The target was a peptidase propeptide and YPEB domain-containing protein, or possibly one domain of it. Its site consisted of a loop rich in aromatic and acidic residues, together with neighbouring strands.

Target sequence: MSIKMIALAAATVAATASAASADSYFGFEDRLENSSTLELSTVRAAADGVVEIYDGRFGDLGALLGTQEVAAGANKDVRVNVGHGPDADVIAVLKIDGQIVAQQEYEVN

Starting minibinder, 75 residues: HVSPKAKKFDEKMQKKIKEAREALKTKGKAAALKIIYEIIADIAAFGKKNKDLSKDDKKVLHDNLFEAFELMDVQ

Co-folded model of the target and the binder:
């Protein structure tokens, strides 16, 4: 019961316990700089996929703010154009074949 | 410059990464992945616990995390 960090990565994709879900991750950070382009320092995708950034003001996926394709494997410095710099939390979602395989909430300042 | 706590954490993570590489050679992918998952979890926990890391400290965490991610793809 003390293994709470595994829930951060695996719990966000519990709907499909596939290898893609088990091996996809956002990085360790939970805060991003306010900018029209948000930078995710490290993302691991089990296969080619798309990072989507949503308005996360109410803790659920809101309006889609921007997208960025990522390659299978480790991705460094993933930049997502979101237009206006958001003043509120966002939720990053990684999709592979249309399915959410990883999810991370970020504060934006 | 890297703080003492981030430097100590880096040494711990580098040791675990070395263990994962050895497990790939001697025990197989499944054994290595168990260690790699521990590394990922340890880095996430350290980042969550330590909210005021410097830019240099964060680079240490990013570099270790990226290395762990690359190891997941070694055949």
């Amino acid at each position: 019961m003390s293994i709470k960090m595994i829930a951060l990565a695996a719990a966000t994709v519990a709907a499909t316990a596939s290898a893609a879900s088990a091996d996809s991750y956002f990085g360790f950070e939970d805060r991003l700089e306010n900018s029209s382009t948000l930078e995710l320092s490290t993302v691991r995708a089990a296969a080619d996929g798309v990072v989507e950034i949503y308005d996360g003001r109410f803790g659920d996926l809101g309006a889609l703010l921007g997208t960025q394709e990522v390659a299978a494997g480790a991705n460094k410095d993933v930049r997502v154009n979101v237009g206006h710099g958001p003043d509120a939390d966002v939720i990053a979602v990684l999709k592979i074949d249309g399915q959410i395989v990883a999810q991370q909430e970020y504060e934006v300042n | 410059h890297v703080s003492p706590k981030a430097k100590k954490f880096d040494e711990k993570m580098q040791k675990k990464i070395k263990e994962a590489r050895e497990a790939l050679k001697t025990k197989g992918k499944a054994a290595a992945l168990k260690i790699i998952y521990e590394i990922i979890a340890d880095i996430a926990a350290f980042g969550k616990k330590n909210k005021d890391l410097s830019k240099d400290d964060k680079k240490v965490l990013h570099d270790n995390l990226f290395e762990a991610f690359e190891l997941m793809d070694v055949q």

The binder's second and third helices lay against the target loop from Asp23 to Asp30, and the third also reached target strand residues including Thr42, Arg44 and Lys76. All structures and binding outcomes here were computed, and none was measured. Each design was made from the template, meaning the best binder up to that point.

The first design carried p.His62Arg in helix 3, where the histidine had touched target Phe28 and Glu29 and hydrogen-bonded to target Ser41. The predicted grip on the target tightened. Arginine stayed against target Phe28 and Ser41 and formed a salt bridge with target Glu29, which probably outweighed the lost hydrogen bond and some lost packing elsewhere. This design became the template.

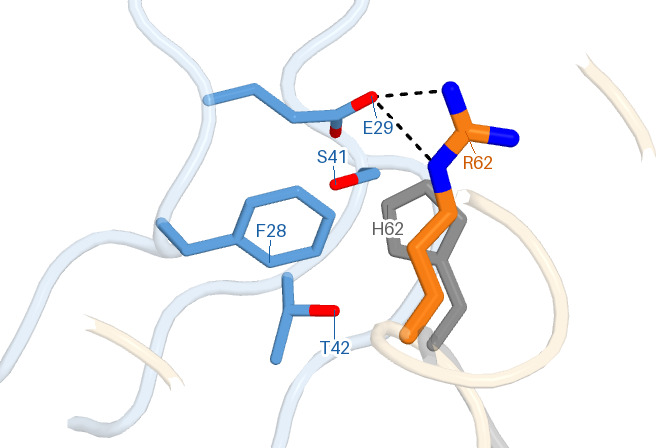
The p.His62Arg substitution, with the old side chain in gray, the new one in orange, and target Phe28, Glu29, Ser41 and Thr42 in blue. In every panel, a dashed line is a polar contact in that particular model; a bond that most other predictions lack is treated as absent in the text.

Next, p.Ile40Trp in helix 2 was paired with p.Met72Asp in helix 3. Both original residues had rested against target Tyr25, and the methionine also met target Asp23 and Arg44. Introduced together, the substitutions severely compromised predicted affinity and were dropped. The binder could not be placed reliably. Crowding by tryptophan and repulsion between the new aspartate and target Asp23 were both plausible causes.

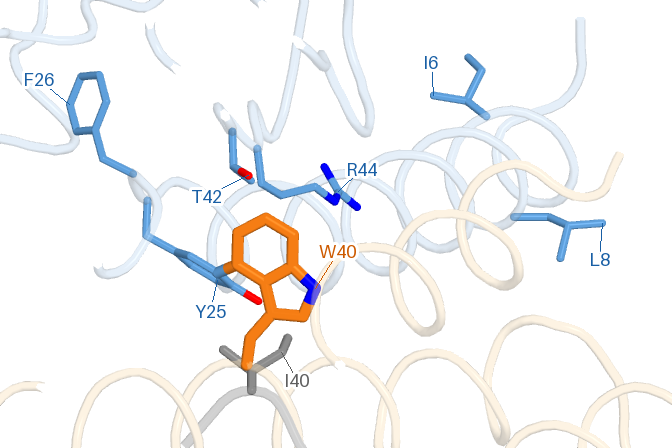
The p.Ile40Trp substitution with target Tyr25, Phe26, Thr42 and Arg44.

Another design combined p.Arg62Lys, at the salt bridge to target Glu29, with p.Glu70Tyr, at a helix 3 residue that had grazed target Ala74. The pair appeared to strongly disfavor modelled binding and was not kept. Lysine retained the packing but lost the bridge, and tyrosine found no steady partner. Arginine's longer reach may have mattered, although neither change was tested alone.

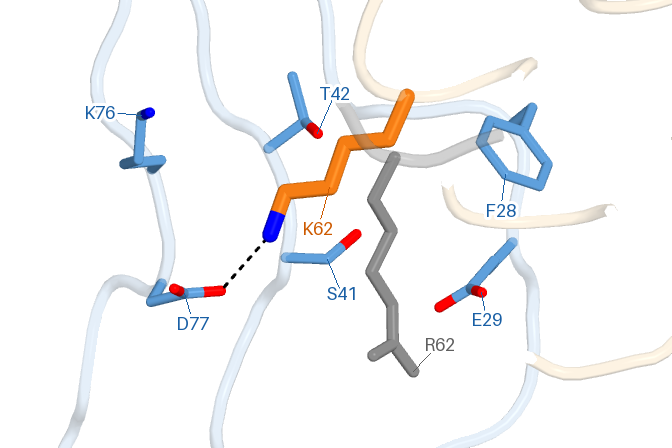
The p.Arg62Lys substitution with target Phe28, Glu29 and Ser41.

The substitution p.Ile40Ala shortened the helix 2 side chain that had leaned on target Tyr25. Predicted binding deteriorated sharply, so isoleucine stayed. No dependable bound arrangement emerged, suggesting that a methyl group was too small to supply the hydrophobic packing this tyrosine needed.

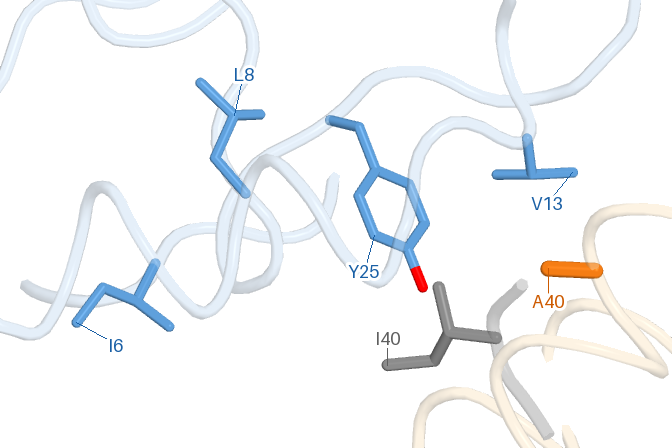
The p.Ile40Ala substitution with target Ile6, Leu8, Val13 and Tyr25.

In helix 1, p.Glu19Ala removed a charge that had no lasting contact with the target. The variant was predicted to bind about as strongly as the template, which was retained. Alanine made no steady contact either, as suited a position outside the interface.

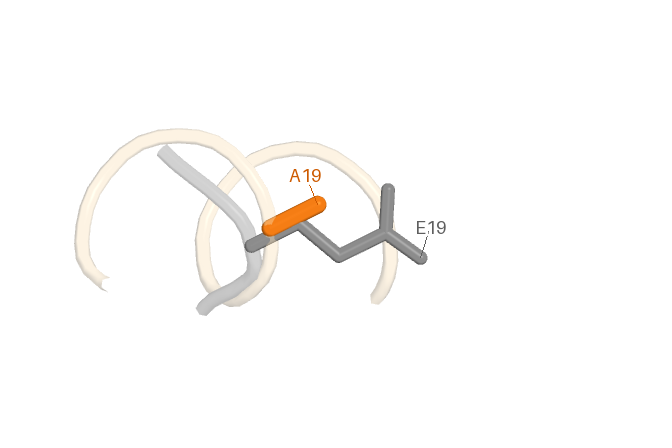
The p.Glu19Ala substitution, with no target residue near enough to be drawn.

In helix 3, p.Asp63Glu came with p.Phe66Gln. The aspartate had brushed target Lys76, while the phenylalanine had lain against target Ala74 and Lys76. The pair was a predicted loss for binding and was set aside. Glutamate held no steady contact, and glutamine only skimmed the target. A polar amide was perhaps a poor replacement for nonpolar packing there.

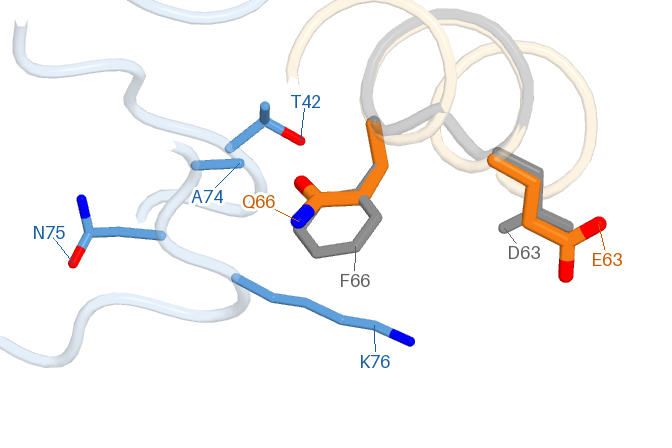
The p.Phe66Gln and p.Asp63Glu substitutions with target Thr42, Ala74, Asn75 and Lys76.

Helix 2 then received p.Tyr37Arg and p.Ala44Lys. The tyrosine had hydrogen-bonded to target Asp23, and the alanine had only just reached target Phe28. The modelled grip tightened. Arginine formed a salt bridge with target Asp23, while lysine lay along target Tyr25 and Phe28 and hydrogen-bonded to the backbone of target Phe26. Long, positive side chains seemed to suit this acidic, aromatic loop. Both were carried forward, with their separate contributions unknown.

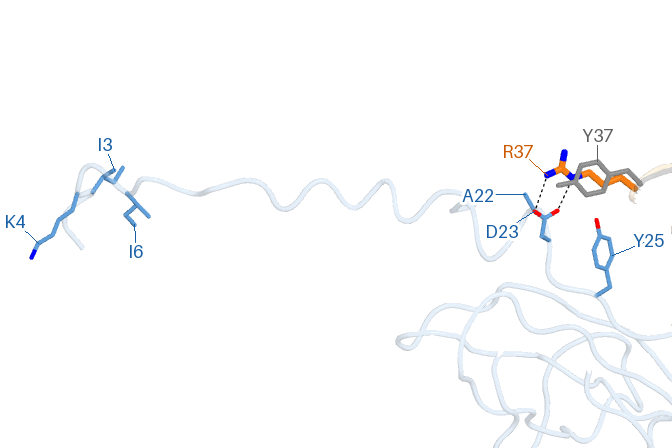
The p.Tyr37Arg substitution with target Ala22, Asp23 and Tyr25.

The substitution p.Leu65Arg altered the helix 3 residue that had sat against target Gly27. Introduced into the binder, it gave a greatly compromised computed affinity and was discarded. No reliable placement was found. Arginine may have been too long, or wrongly charged, for a spot so close to the target backbone.

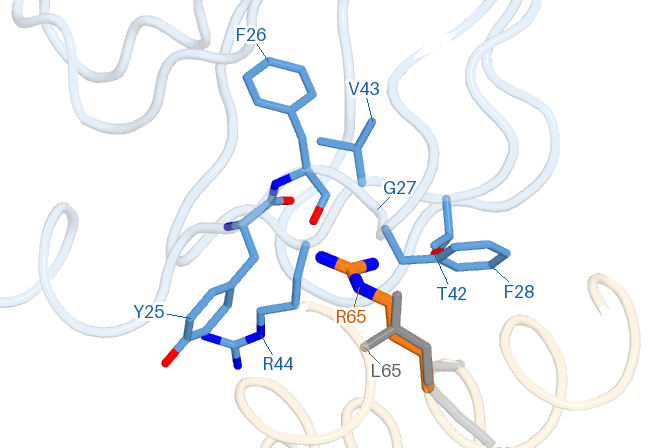
The p.Leu65Arg variant laid onto the earlier design's pose, with target Gly27, Phe28 and Thr42.

With p.Lys44Tyr, a ring replaced the binder lysine that had touched target Tyr25 and Phe28 and bonded to the target Phe26 backbone. Taken on its own, it appeared to disfavor predicted binding, and lysine stayed. Tyrosine made the same contacts, so these did not explain the result. Losing a positive charge near an acidic loop was one possibility.

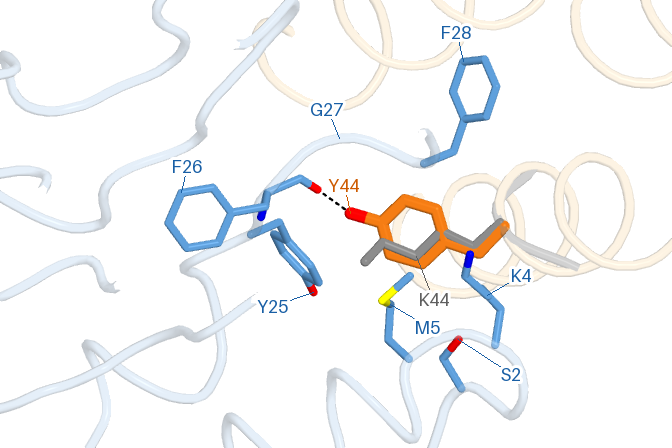
The p.Lys44Tyr substitution, with the old binder laid onto the new pose beside target Tyr25, Phe26 and Phe28.

The next design carried p.Phe69Leu in helix 3, where the ring had nestled among target Tyr25, Thr42, Val43, Arg44 and Ala74. Binding was expected to deteriorate greatly, and phenylalanine was retained. Leucine reached only target Tyr25 and Arg44. Although still hydrophobic, it was apparently too small to fill the space between loop and strands.

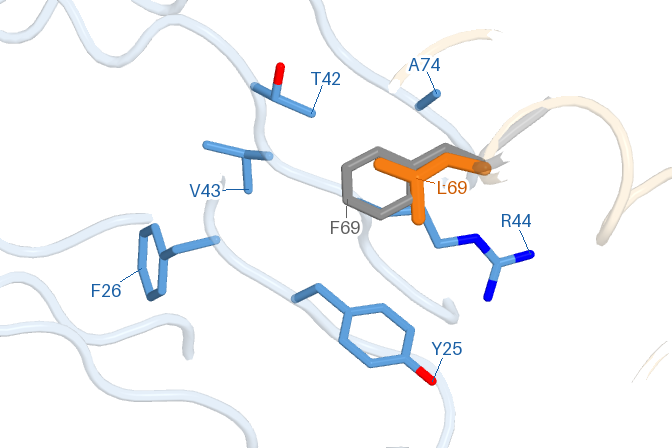
The p.Phe69Leu substitution with target Tyr25, Thr42, Val43, Arg44 and Ala74.

The pair p.Ile40Leu and p.Met72Ile revisited two binder residues beside target Tyr25, the methionine also touching target Asp23 and Arg44. This variant was predicted to bind far less strongly than the template and was dropped. It had no trustworthy bound arrangement. Since both replacements were hydrophobic, side-chain shape probably mattered at one or both positions.

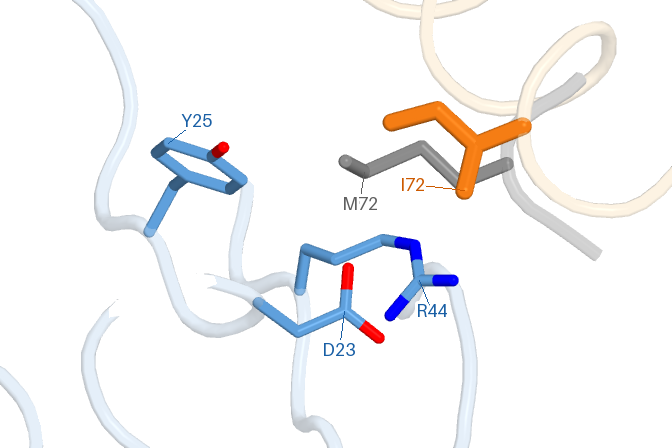
The p.Met72Ile substitution with target Asp23, Tyr25 and Arg44.

Then p.Lys44Glu reversed the binder's charge beside target Tyr25, Phe26 and Phe28, while p.Glu70Met replaced the glutamate that had grazed target Ala74. The combination was a computed loss for binding, and the template stood. Methionine settled against target Ala74, but the new glutamate kept only the target Phe28 contact. The lost backbone bond and an acid facing an acidic loop plausibly outweighed any added packing.

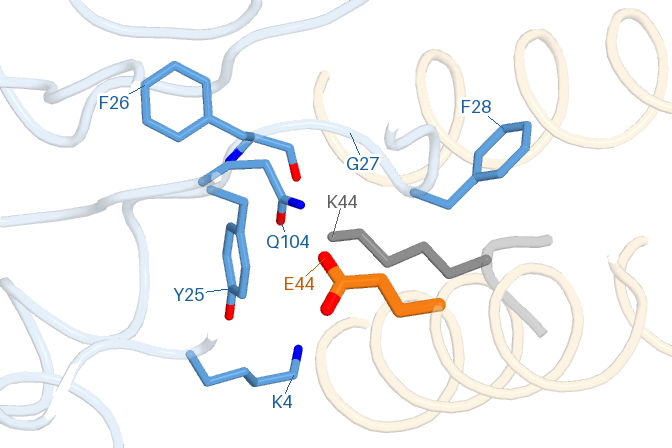
The p.Lys44Glu substitution with target Tyr25, Phe26, Phe28 and Gln104.

The substitution p.Leu65Glu put an acid in place of the binder leucine that had rested on target Gly27. The predicted grip tightened. Glutamate kept that contact and hydrogen-bonded to target Thr42 and the backbone of target Phe28. Elsewhere, binder Lys44 gained a hydrogen bond to target Gln104, and binder Lys51 lost its salt bridge with target Asp30. The spot seemed to reward a hydrogen-bond acceptor, which neither the leucine nor the arginine side chain offered. This design became the template.

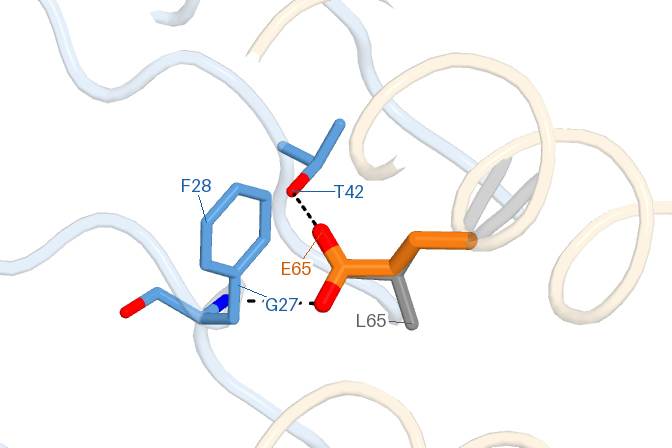
The p.Leu65Glu substitution with target Gly27, Phe28 and Thr42.

Next came p.Glu65Leu with p.Phe66Tyr. The glutamate had bonded to target Phe28 and Thr42, and the phenylalanine had touched target Ala74 and Lys76. Together the substitutions compromised modelled affinity, and neither was kept. Tyrosine preserved the ring's contacts, whereas leucine packed without the hydrogen bonds. Given the preceding design, the return to leucine was the likelier cause.

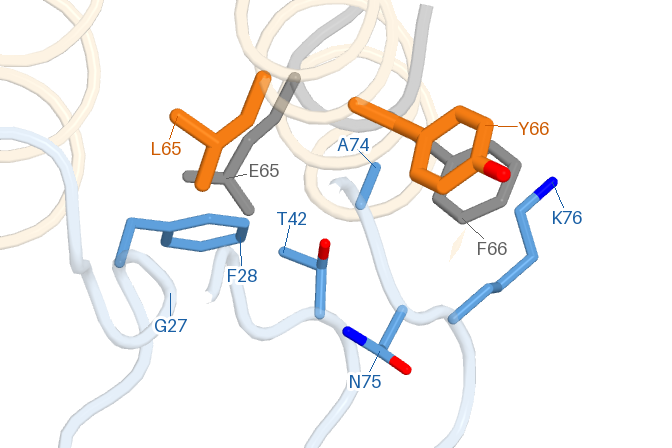
The p.Phe66Tyr and p.Glu65Leu substitutions with target Gly27, Phe28, Thr42, Ala74 and Lys76.

Another design joined p.Lys51Arg, at a binder loop residue then without a steady partner, to p.Phe66Leu, at the ring against target Ala74 and Lys76. The pair appeared to favor predicted binding and was carried forward. Arginine restored the salt bridge to target Asp30 and, despite their like charges, lay against target Arg31 and made a backbone hydrogen bond to it. Leucine fitted against target Thr42 and Lys76. Either the new loop contacts or the repacking could have been responsible.

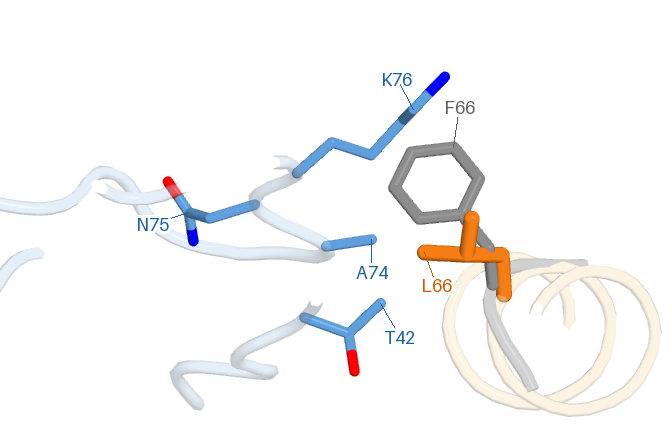
The p.Phe66Leu substitution with target Thr42, Ala74, Asn75 and Lys76.

The substitutions p.Arg37Val in helix 2 and p.Asp73Ile in helix 3 replaced the salt-bridge partners of target Asp23 and Arg44, respectively. Computed binding deteriorated steeply, and the template stayed. Both new side chains made only glancing contacts, and binder Arg62 lost its bridge to target Glu29 while gaining hydrogen bonds to target Ser41. Branched nonpolar residues presumably could not make up for the missing charge pairs.

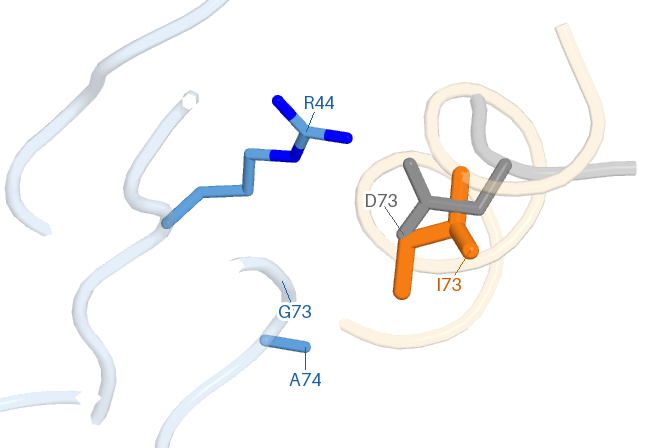
The p.Asp73Ile substitution with target Arg44, Gly73 and Ala74.

The best design overall carried p.Tyr37Arg, p.Ala44Lys, p.Lys51Arg, p.His62Arg, p.Leu65Glu and p.Phe66Leu. It had a confidently modelled interface and was predicted to bind far better than the starting binder.

Final sequence: HVSPKAKKFDEKMQKKIKEAREALKTKGKAAALKIIREIIADIKAFGKKNRDLSKDDKKVLRDNELEAFELMDVQ

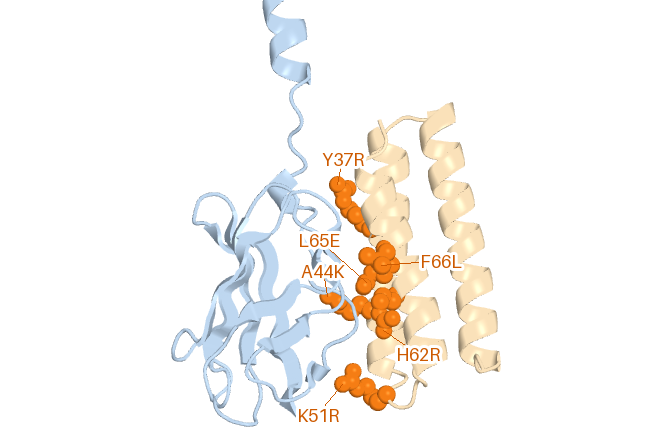
The whole final complex, with the target in pale blue, the binder in pale orange and the side chains that differ from the start as orange spheres.

The predictions favored a closely fitted hydrophobic centre, with binder Ile40, Phe69 and Met72 around target Tyr25. Binder Ile43, Lys58 and Leu61 covered target Phe28 but were never varied. Around this centre, the favored designs matched charges: arginines at binder positions 37, 51 and 62 faced target Asp23, Asp30 and Glu29, and binder Asp73 faced target Arg44. They also bonded to the target loop's backbone through binder Lys44 and Glu65, and kept a nonpolar side chain at binder position 66.

Single substitutions argued against shrinking binder positions 40 or 69, placing arginine at 65, or placing tyrosine at 44. Paired substitutions argued, less specifically, against reshaping binder positions 40 and 72, using an acid at 44, lysine at 62 or glutamine at 66, and trading the salt bridges at 37 and 73 for hydrophobic residues.